The target is a phage tail protein from Edwardsiella piscicida: MLYKELLLKPNSSPITIDAFGQKVTIRRLTAMELMEYNNSIDAEKGNAQALSELGVNLFLSALVHRDGSKPSPKELPTAAQVLSCQAQADILQAVTDVQRHSYGTLEEAKKN

The starting binder is a 112-residue nanobody: EVQLVESGGGLVQAGGSLRLSCVASGIKLRPSIMAWYRQPPGNERDWVATIFLKIISYADSVKGRFTVSRDNAKNTLYLQMNSLEPEDTATYYCWDQNNDIWGQGTLVTVSS

The predicted pose of the binder on its target:
């Protein structure tokens, strides 16, 4: 089997975390997905509403069912609903958990 | 005021292609989760595709035939529909998940 085929197989690596008092499953984001998120944070600097929406939507876009399948959009809350119902600290924690899982370093894994 | 306006629908033969547009005003598309839905005659709205940044998902029925994209400078969401089938006949809606706002829809009719 070619390295071209073997090295391009996606590995979502789903894990269960605690978010907003609930057990949820998240996938790893790809490096490109993370880079585009970081670029978008830079592009929206100074726009608190857009920055909050980006964070919540990064978390929502990382959610998967336990079998790794993606939830339908109707299964997810809106960013406005999350921002209205949840504390900023809990939102920050959820976004951070997605980022930490996606970077996946041995040092980051030991810290968690 | 948030407003979404779809366009590009029409009558097309099976095997043909159409590109739908959804122009947004009053919001920025970059931080939003956006989706396309469709409503076949006499049926409920079915999810078609979702996009947030570079994170894109498709319903199984349209994978490989439909492509969603976004132009942040024009604040416009697109749906490229190729290899159209009569079962794709529906009114197509864009949806802004962040604000739970729907456009008015654009009708696509695929004839055999």
């Amino acid at each position: 089997m070619l390295y071209k085929e073997l090295l391009l197989k996606p590995n979502s690596s789903p894990i269960t975390i605690d978010a907003f008092g609930q057990k949820v499953t998240i996938r790893r984001l790809t490096a490109m997905e993370l880079m585009e998120y970081n670029n978008s944070i830079d592009a929206e600097k100074g726009n608190a509403q857009a920055l909050s929406e980006l964070g919540v939507n990064l978390f929502l876009s990382a959610l998967v069912h336990r079998d790794g399948s993606k939830p339908s959009p109707k299964e997810l809350p809106t960013a406005a609903q999350v921002l209205s119902c949840q504390a900023q600290a809990d939102i920050l924690q959820a976004v951070t958990d997605v980022q930490r899982h996606s970077y996946g370093t041995l040092e980051e894994a030991k810290k968690n | 005021e948030v407003q979404l306006v779809e366009s590009g629908g029409g009558l097309v033969q099976a095997g043909g292609s159409l590109r739908l547009s959804c122009v947004a005003s009053g919001i920025k598309l970059r931080p939003s989760i956006m989706a396309w839905y469709r409503q076949p005659p006499g049926n409920e709205r079915d999810w078609v595709a979702t996009i947030f940044l570079k994170i894109i998902s498709y319903a199984d029925s349209v994978k490989g035939r439909f492509t969603v994209s976004r132009d942040n400078a024009k604040n416009t969401l697109y749906l490229q529909m190729n290899s159209l089938e009569p079962e794709d006949t529906a009114t197509y809606y864009c949806w802004d998940q962040n604000n739970d706002i729907w456009g008015q829809g654009t009708l696509v009719t695929v004839s055999s």

The site is mostly helical, with the target's hydrophobic Y37, L54 and L58 among acidic residues such as E36, E44 and E53, plus a loop carrying K70 and P73. The nanobody meets it with all three CDR loops and some framework. Numbering runs sequentially along each chain, not by an antibody scheme. All structures and outcomes here are computed predictions, not laboratory measurements.

## F52G

What happens when F52G removes a ring from CDR2? The mutation is predicted to be strongly deleterious. Binder F52 rests against target L54, N57 and L58, and with glycine the nanobody has no reliable placement. Losing the cover over two leucines is a likely cause.

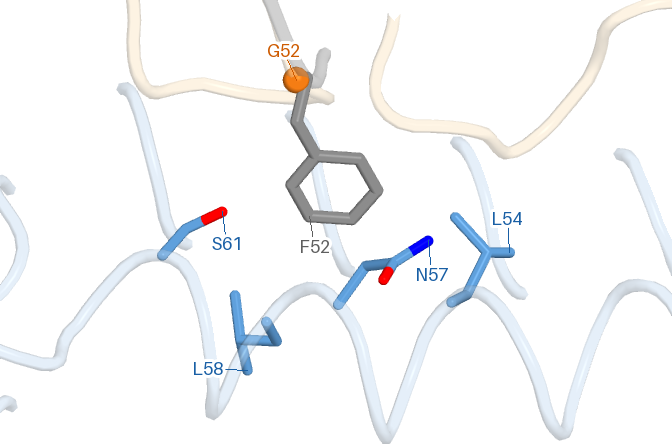
F52G is overlaid on the earlier pose, with the old side chain gray, the new residue orange, and target L54, N57, L58 and S61 blue. The close-ups each come from a single predicted structure, whose polar contacts are dashed; the text goes by what most predictions agree on, which may be fewer bonds.

## P31V/Q97N

How does P31V/Q97N, in CDR1 and CDR3, compare with the start? It is predicted to be neutral and is not kept. Valine retains proline's contacts with target A50, L54 and N57 and adds E44 and E53. The shorter N97 loses a hydrogen bond to the target's P77 backbone, and binder N98 loses one to E53, so gains and losses may cancel.

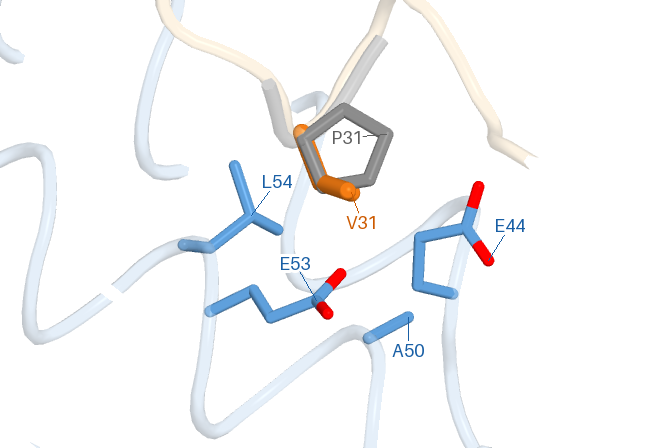
P31V is shown with target E44, A50, E53 and L54.

## F52I/W95H

What about F52I/W95H? This pair is predicted to be strongly deleterious, leaving no convincing complex. Isoleucine is hydrophobic but lacks the broad face F52 presents to the target's leucines, while W95 in CDR3 only grazes target P73. That points toward position 52, though this design cannot separate the two.

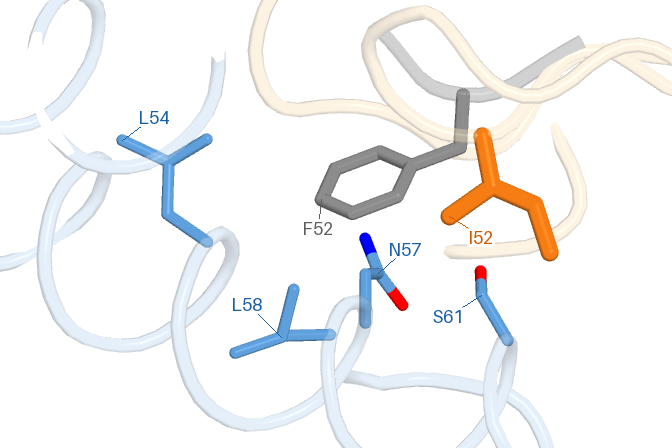
F52I is laid onto the earlier pose beside target L54, N57, L58 and S61.

## L53T/Q97N

Where does L53T/Q97N lead? The design is predicted to be deleterious. In CDR2, L53 touches target E36, Y37, S40 and L54, whereas the smaller, more polar threonine reaches only E36. Binder N97 stays against target T78 and bonds to the backbone of A79 instead of P77. Lost hydrophobic packing is a plausible cause, although neither mutation is isolated.

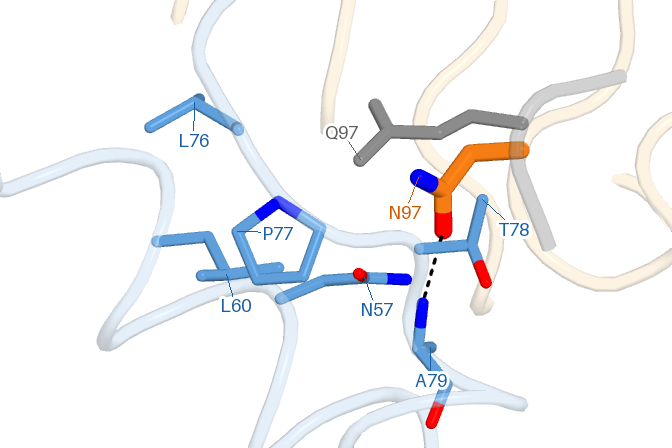
Q97N appears with target N57, L60, L76, P77, T78 and A79.

## L53I

Does L53I, a change in branching alone, matter? It is predicted to be beneficial and becomes the running best. Isoleucine keeps target E36 and Y37 but releases S40 and L54. Elsewhere, the binder's framework Y37 meets target P73 and K74, and binder R30 trades packing on S40 and A43 for a salt bridge to E53. Binder K28 loses its bridge to target E44. The benefit may come from how the whole nanobody settles, since the local contacts do not explain it.

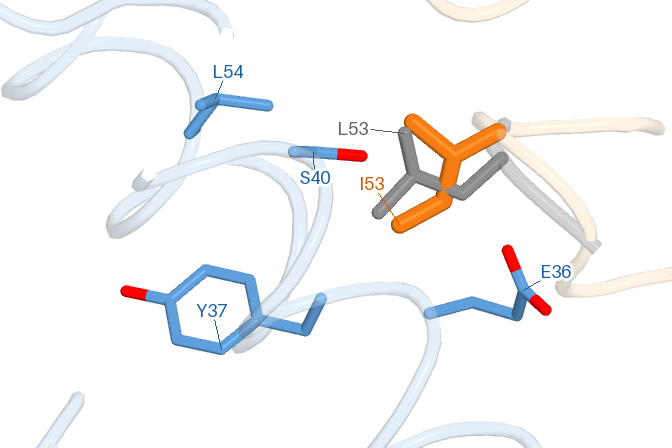
L53I is shown among target E36, Y37, S40 and L54.

## I33W/S57Q

With I53 in place, what does I33W/S57Q do? It is predicted to be strongly deleterious. In the running best, I33 of CDR1 lies against target N57, and S57 of CDR2 against target K70. Both replacements are larger, and no dependable pose emerges, perhaps because tryptophan crowds the helix.

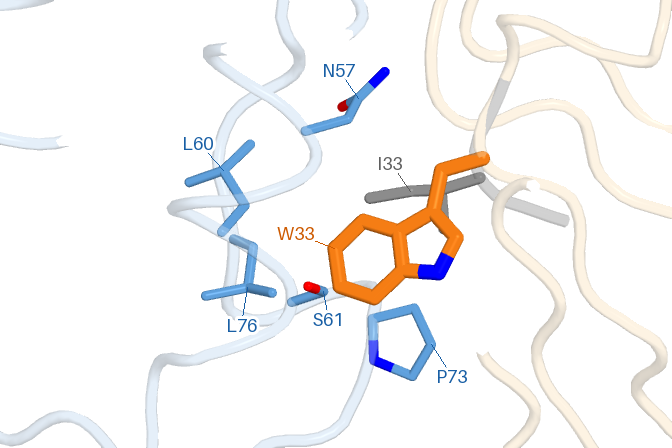
I33W is drawn with target N57, L60, S61, P73 and L76.

## A35M/Q97I

How does A35M/Q97I fare? The pair is predicted to be strongly deleterious, with the nanobody's position left uncertain. Binder Q97 hydrogen bonds to the target backbone at P73, L76 and P77, which an isoleucine side chain cannot do. Binder A35 just brushes P73, and methionine may not fit there. Either change could be responsible.

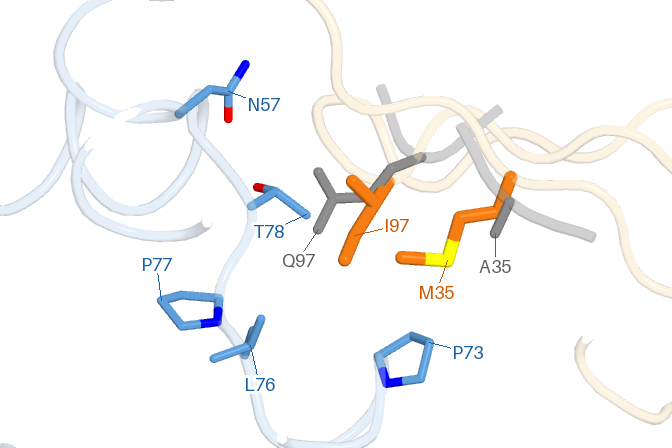
Q97I and A35M appear with target N57, P73, L76, P77 and T78.

## P31H/F52T

What follows from P31H/F52T? This design is predicted to be strongly deleterious. Binder P31 and F52 both contact target L54, with P31 also reaching E44 and F52 reaching N57. Two more polar residues probably suit that leucine poorly, and no clear binding arrangement remains.

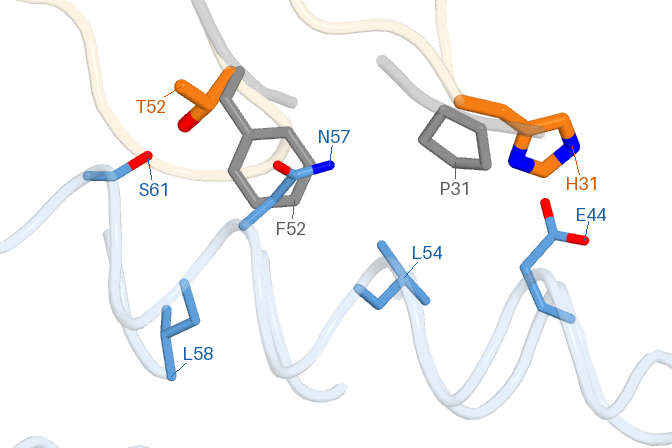
P31H and F52T are overlaid on the earlier pose with target E44, L54, N57, L58 and S61.

## S32G/F52N

And S32G/F52N? The combination is predicted to be strongly deleterious. Binder position 32 skims target N57 before and after. The new N52 hydrogen bonds to that residue's backbone but gives up target L54. Although binder I53 picks up L54 and binder K54 gains a salt bridge to E36, these contacts apparently cannot replace the ring. Glycine may also loosen CDR1.

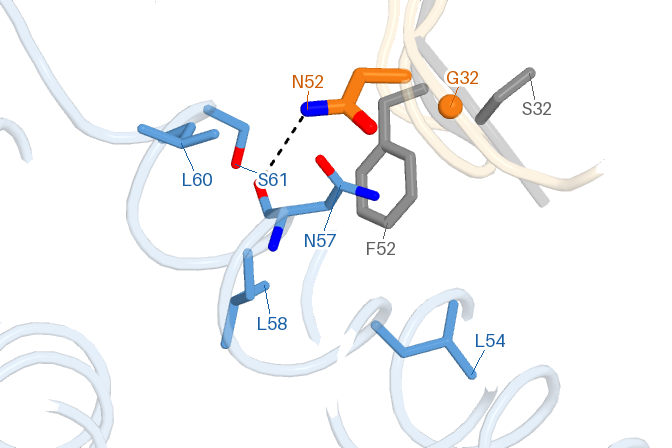
F52N and S32G are shown with target L54, N57, L58, L60 and S61.

## A35R/F52E

What do the charges in A35R/F52E bring? They are predicted to be strongly deleterious, and the complex cannot be placed with confidence. Glutamate would sit where F52 covers target L54, and arginine where little A35 approaches target P73. Charge burial and crowding are both plausible costs.

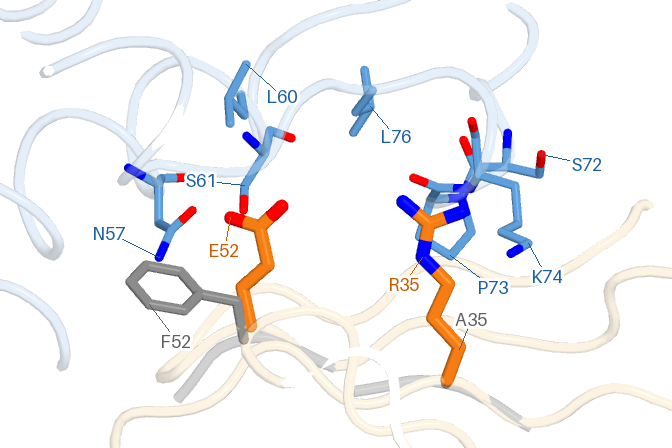
F52E and A35R are laid onto the earlier pose with target N57, L60, S61, S72, P73, K74 and L76.

## K28N/S32R

What if K28N/S32R moves a positive charge along CDR1? The move is predicted to be beneficial, and both mutations join I53 in the running best. Where K28 has no stable partner, N28 hydrogen bonds to target E44. Where S32 hardly reaches the target, R32 forms a salt bridge with E53. Binder R30 leaves E53 and settles against target S40, A43 and E44. Together, the mutations seem to match the loop better to this acidic surface.

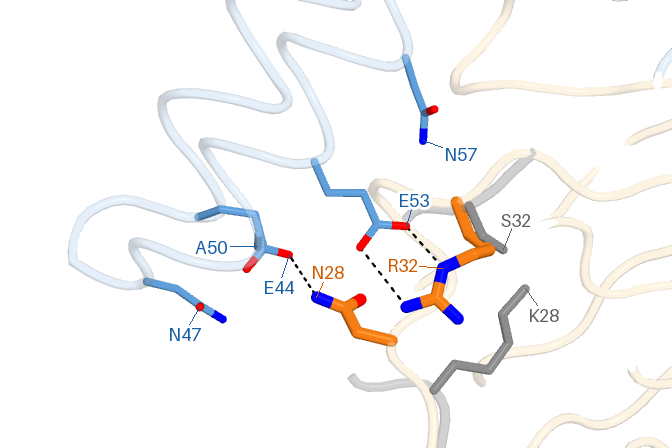
S32R and K28N appear with target E44, N47, A50, E53 and N57.

## I53Y/N98K

How does the interface take I53Y/N98K? The result is predicted to be strongly deleterious, with no trustworthy pose. Tyrosine may be too bulky where I53 meets target E36 and Y37, and lysine may forfeit the hydrogen bond from N98 in CDR3 to the target's A80 backbone.

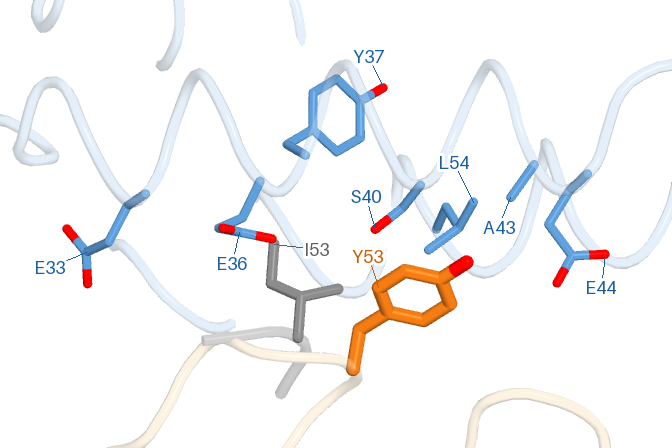
I53Y is drawn with target E33, E36, Y37, S40, A43, E44 and L54.

## I33Q

What does I33Q do alone? It is predicted to be neutral, so the running best stands. Isoleucine's packing against target N57 fades to a glancing touch, binder Y37 leaves target K74, and Q97 loses its bond to the target's P77 backbone. These contacts appear dispensable here.

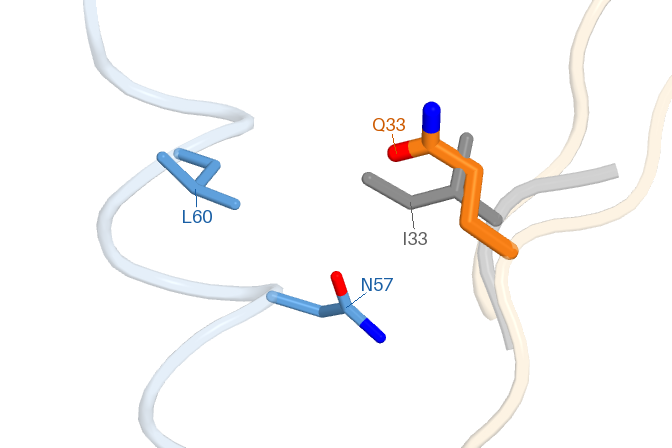
I33Q is shown beside target N57 and L60.

## P31K/T50F/K54H

How does the triple P31K/T50F/K54H compare? It is predicted to be strongly deleterious. K31 gains a salt bridge to target E44 but abandons proline's contacts with A50, E53, L54 and N57. Binder N28 and R30 lose contacts with E44, suggesting that lysine displaces them. In CDR2, F50 keeps target P73 and adds S61, while H54 stays on E36. Disruption of CDR1 is a reasonable but unproven explanation.

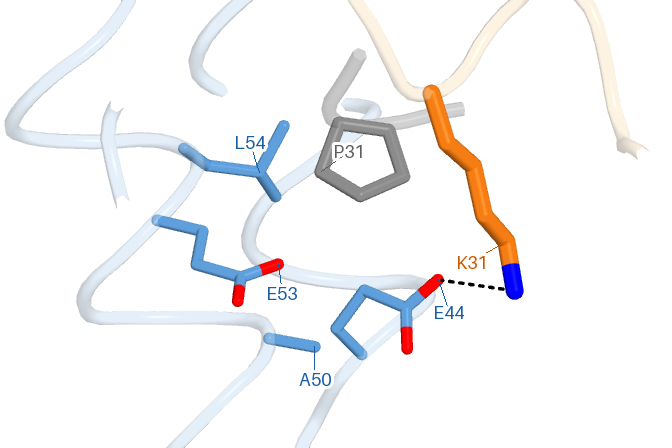
P31K appears with target E44, A50, E53 and L54.

## F52I

What does F52I do by itself? The single mutation is predicted to be strongly deleterious. Replacing the ring that spans target L54, N57 and L58 is enough to leave the nanobody without a credible pose. Hydrophobicity alone seems insufficient, and phenylalanine's reach and flat shape probably matter too.

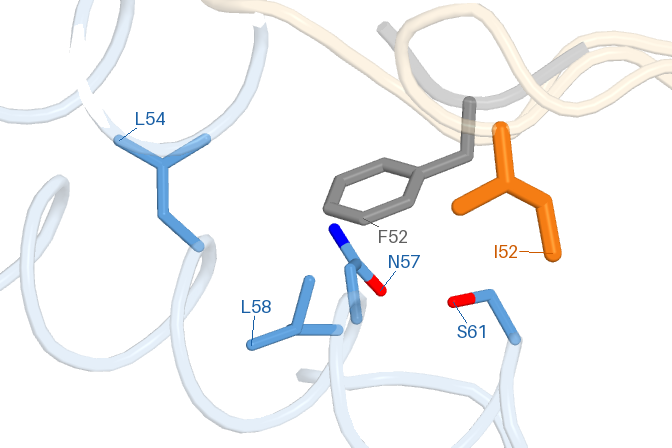
F52I is shown with target L54, N57, L58 and S61.

## I33N/I56T/S57N

What comes of the polar set I33N/I56T/S57N? It is predicted to be beneficial, and all three enter the running best. Binder position 56, previously without a lasting contact, now bonds through its backbone to target K70. Binder N57 replaces serine's hydrogen bond to K70 with packing and bonds to the target's P71 backbone. Binder K54 also gains a salt bridge to E36.

Meanwhile, N33 only grazes target N57, and the contacts with target K74 and P77 lapse. Those losses echo the neutral I33Q, so the gain may lie in CDR2, though no mutation is isolated.

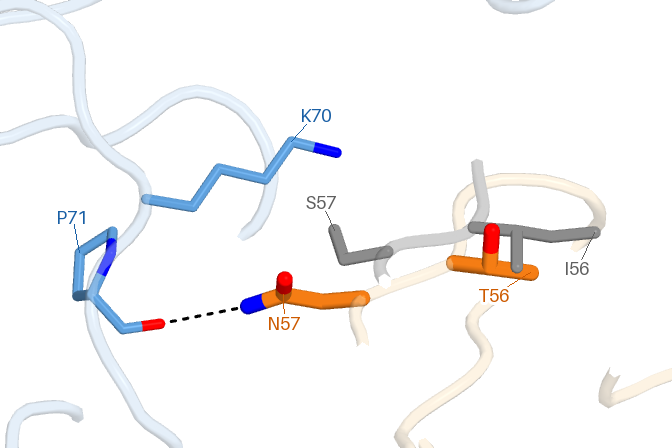
S57N and I56T are drawn with target K70 and P71.

## T56I/N57D/Q97N

How does T56I/N57D/Q97N change things? The design is predicted to be deleterious. Binder D57 forms a salt bridge with target K70, but the hydrogen bond to P71 disappears, as does position 56's bond to K70. Binder N97 rests on target T78, while T50 loses P73. The new charge pair seems not to repay these losses.

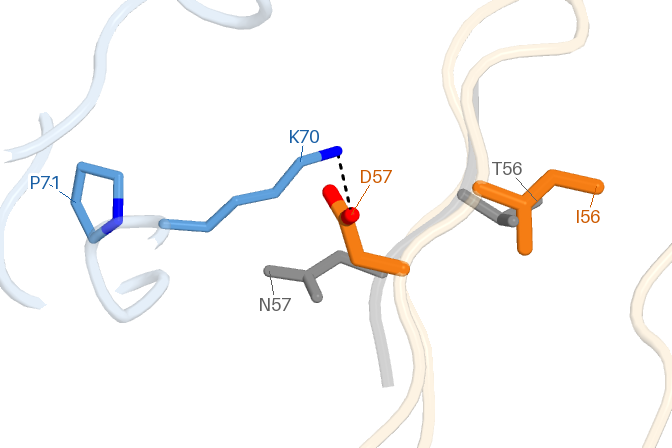
N57D and T56I appear beside target K70 and P71.

## R30K/R32Y

What is the effect of R30K/R32Y? It is predicted to be strongly deleterious, with no well-defined complex. Binder R30 and R32 form salt bridges with target E44 and E53, respectively. Tyrosine removes one charge, and lysine may not reproduce arginine's packing against S40 and A43. Their separate costs are unknown.

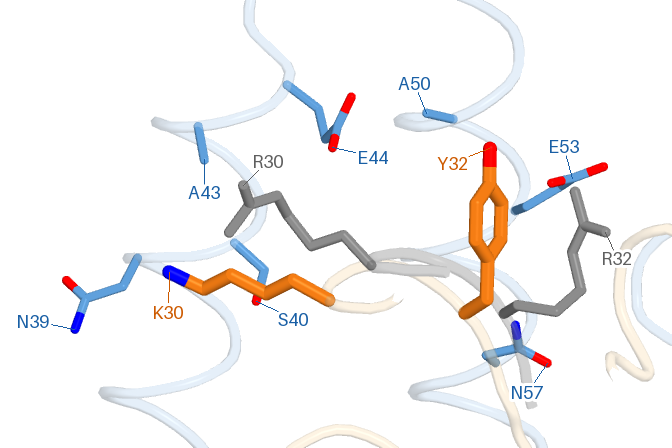
R30K and R32Y are shown with target N39, S40, A43, E44, A50, E53 and N57.

## What this target wants

The overall best, K28N/S32R/I33N/L53I/I56T/S57N, is predicted to be far better than the start and has a confidently modelled interface: EVQLVESGGGLVQAGGSLRLSCVASGINLRPRNMAWYRQPPGNERDWVATIFIKITNYADSVKGRFTVSRDNAKNTLYLQMNSLEPEDTATYYCWDQNNDIWGQGTLVTVSS

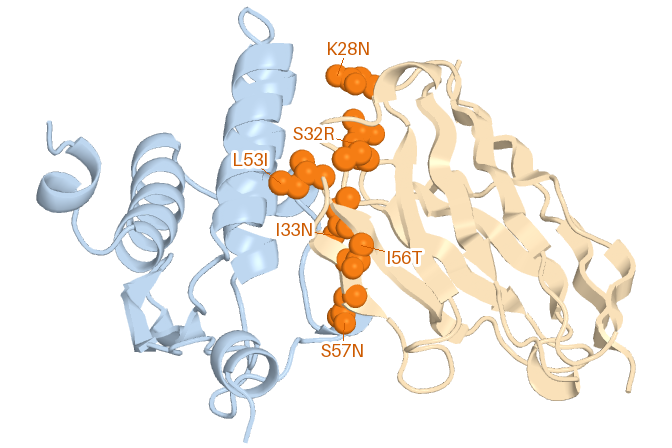
The final complex shows the target in pale blue and the binder in pale orange, with side chains changed from the start as orange spheres.

Above all, the predictions favor phenylalanine at binder position 52, over target L54, N57 and L58. Every design that replaces it fares far worse. Next to it, isoleucine is the best residue tried at 53, against target E36 and Y37.

In CDR1, they favor arginines at 30 and 32 facing target E44 and E53, with N28 as a further hydrogen bond partner for E44. Position 31 appears to suit compact, nonpolar proline or valine, and 33 tolerates a polar amide. In CDR2, they favor neutral, polar T56 and N57 along the target's K70 and P71, with K54 pairing with E36.

The changes to avoid, besides losing F52, come from combined mutations and are less certain: large rings at binder positions 33 or 53, long side chains at 35, histidine or lysine at 31, and replacing the arginine pair. An added salt bridge is no guarantee of a predicted gain when existing packing or hydrogen bonds are lost along the way.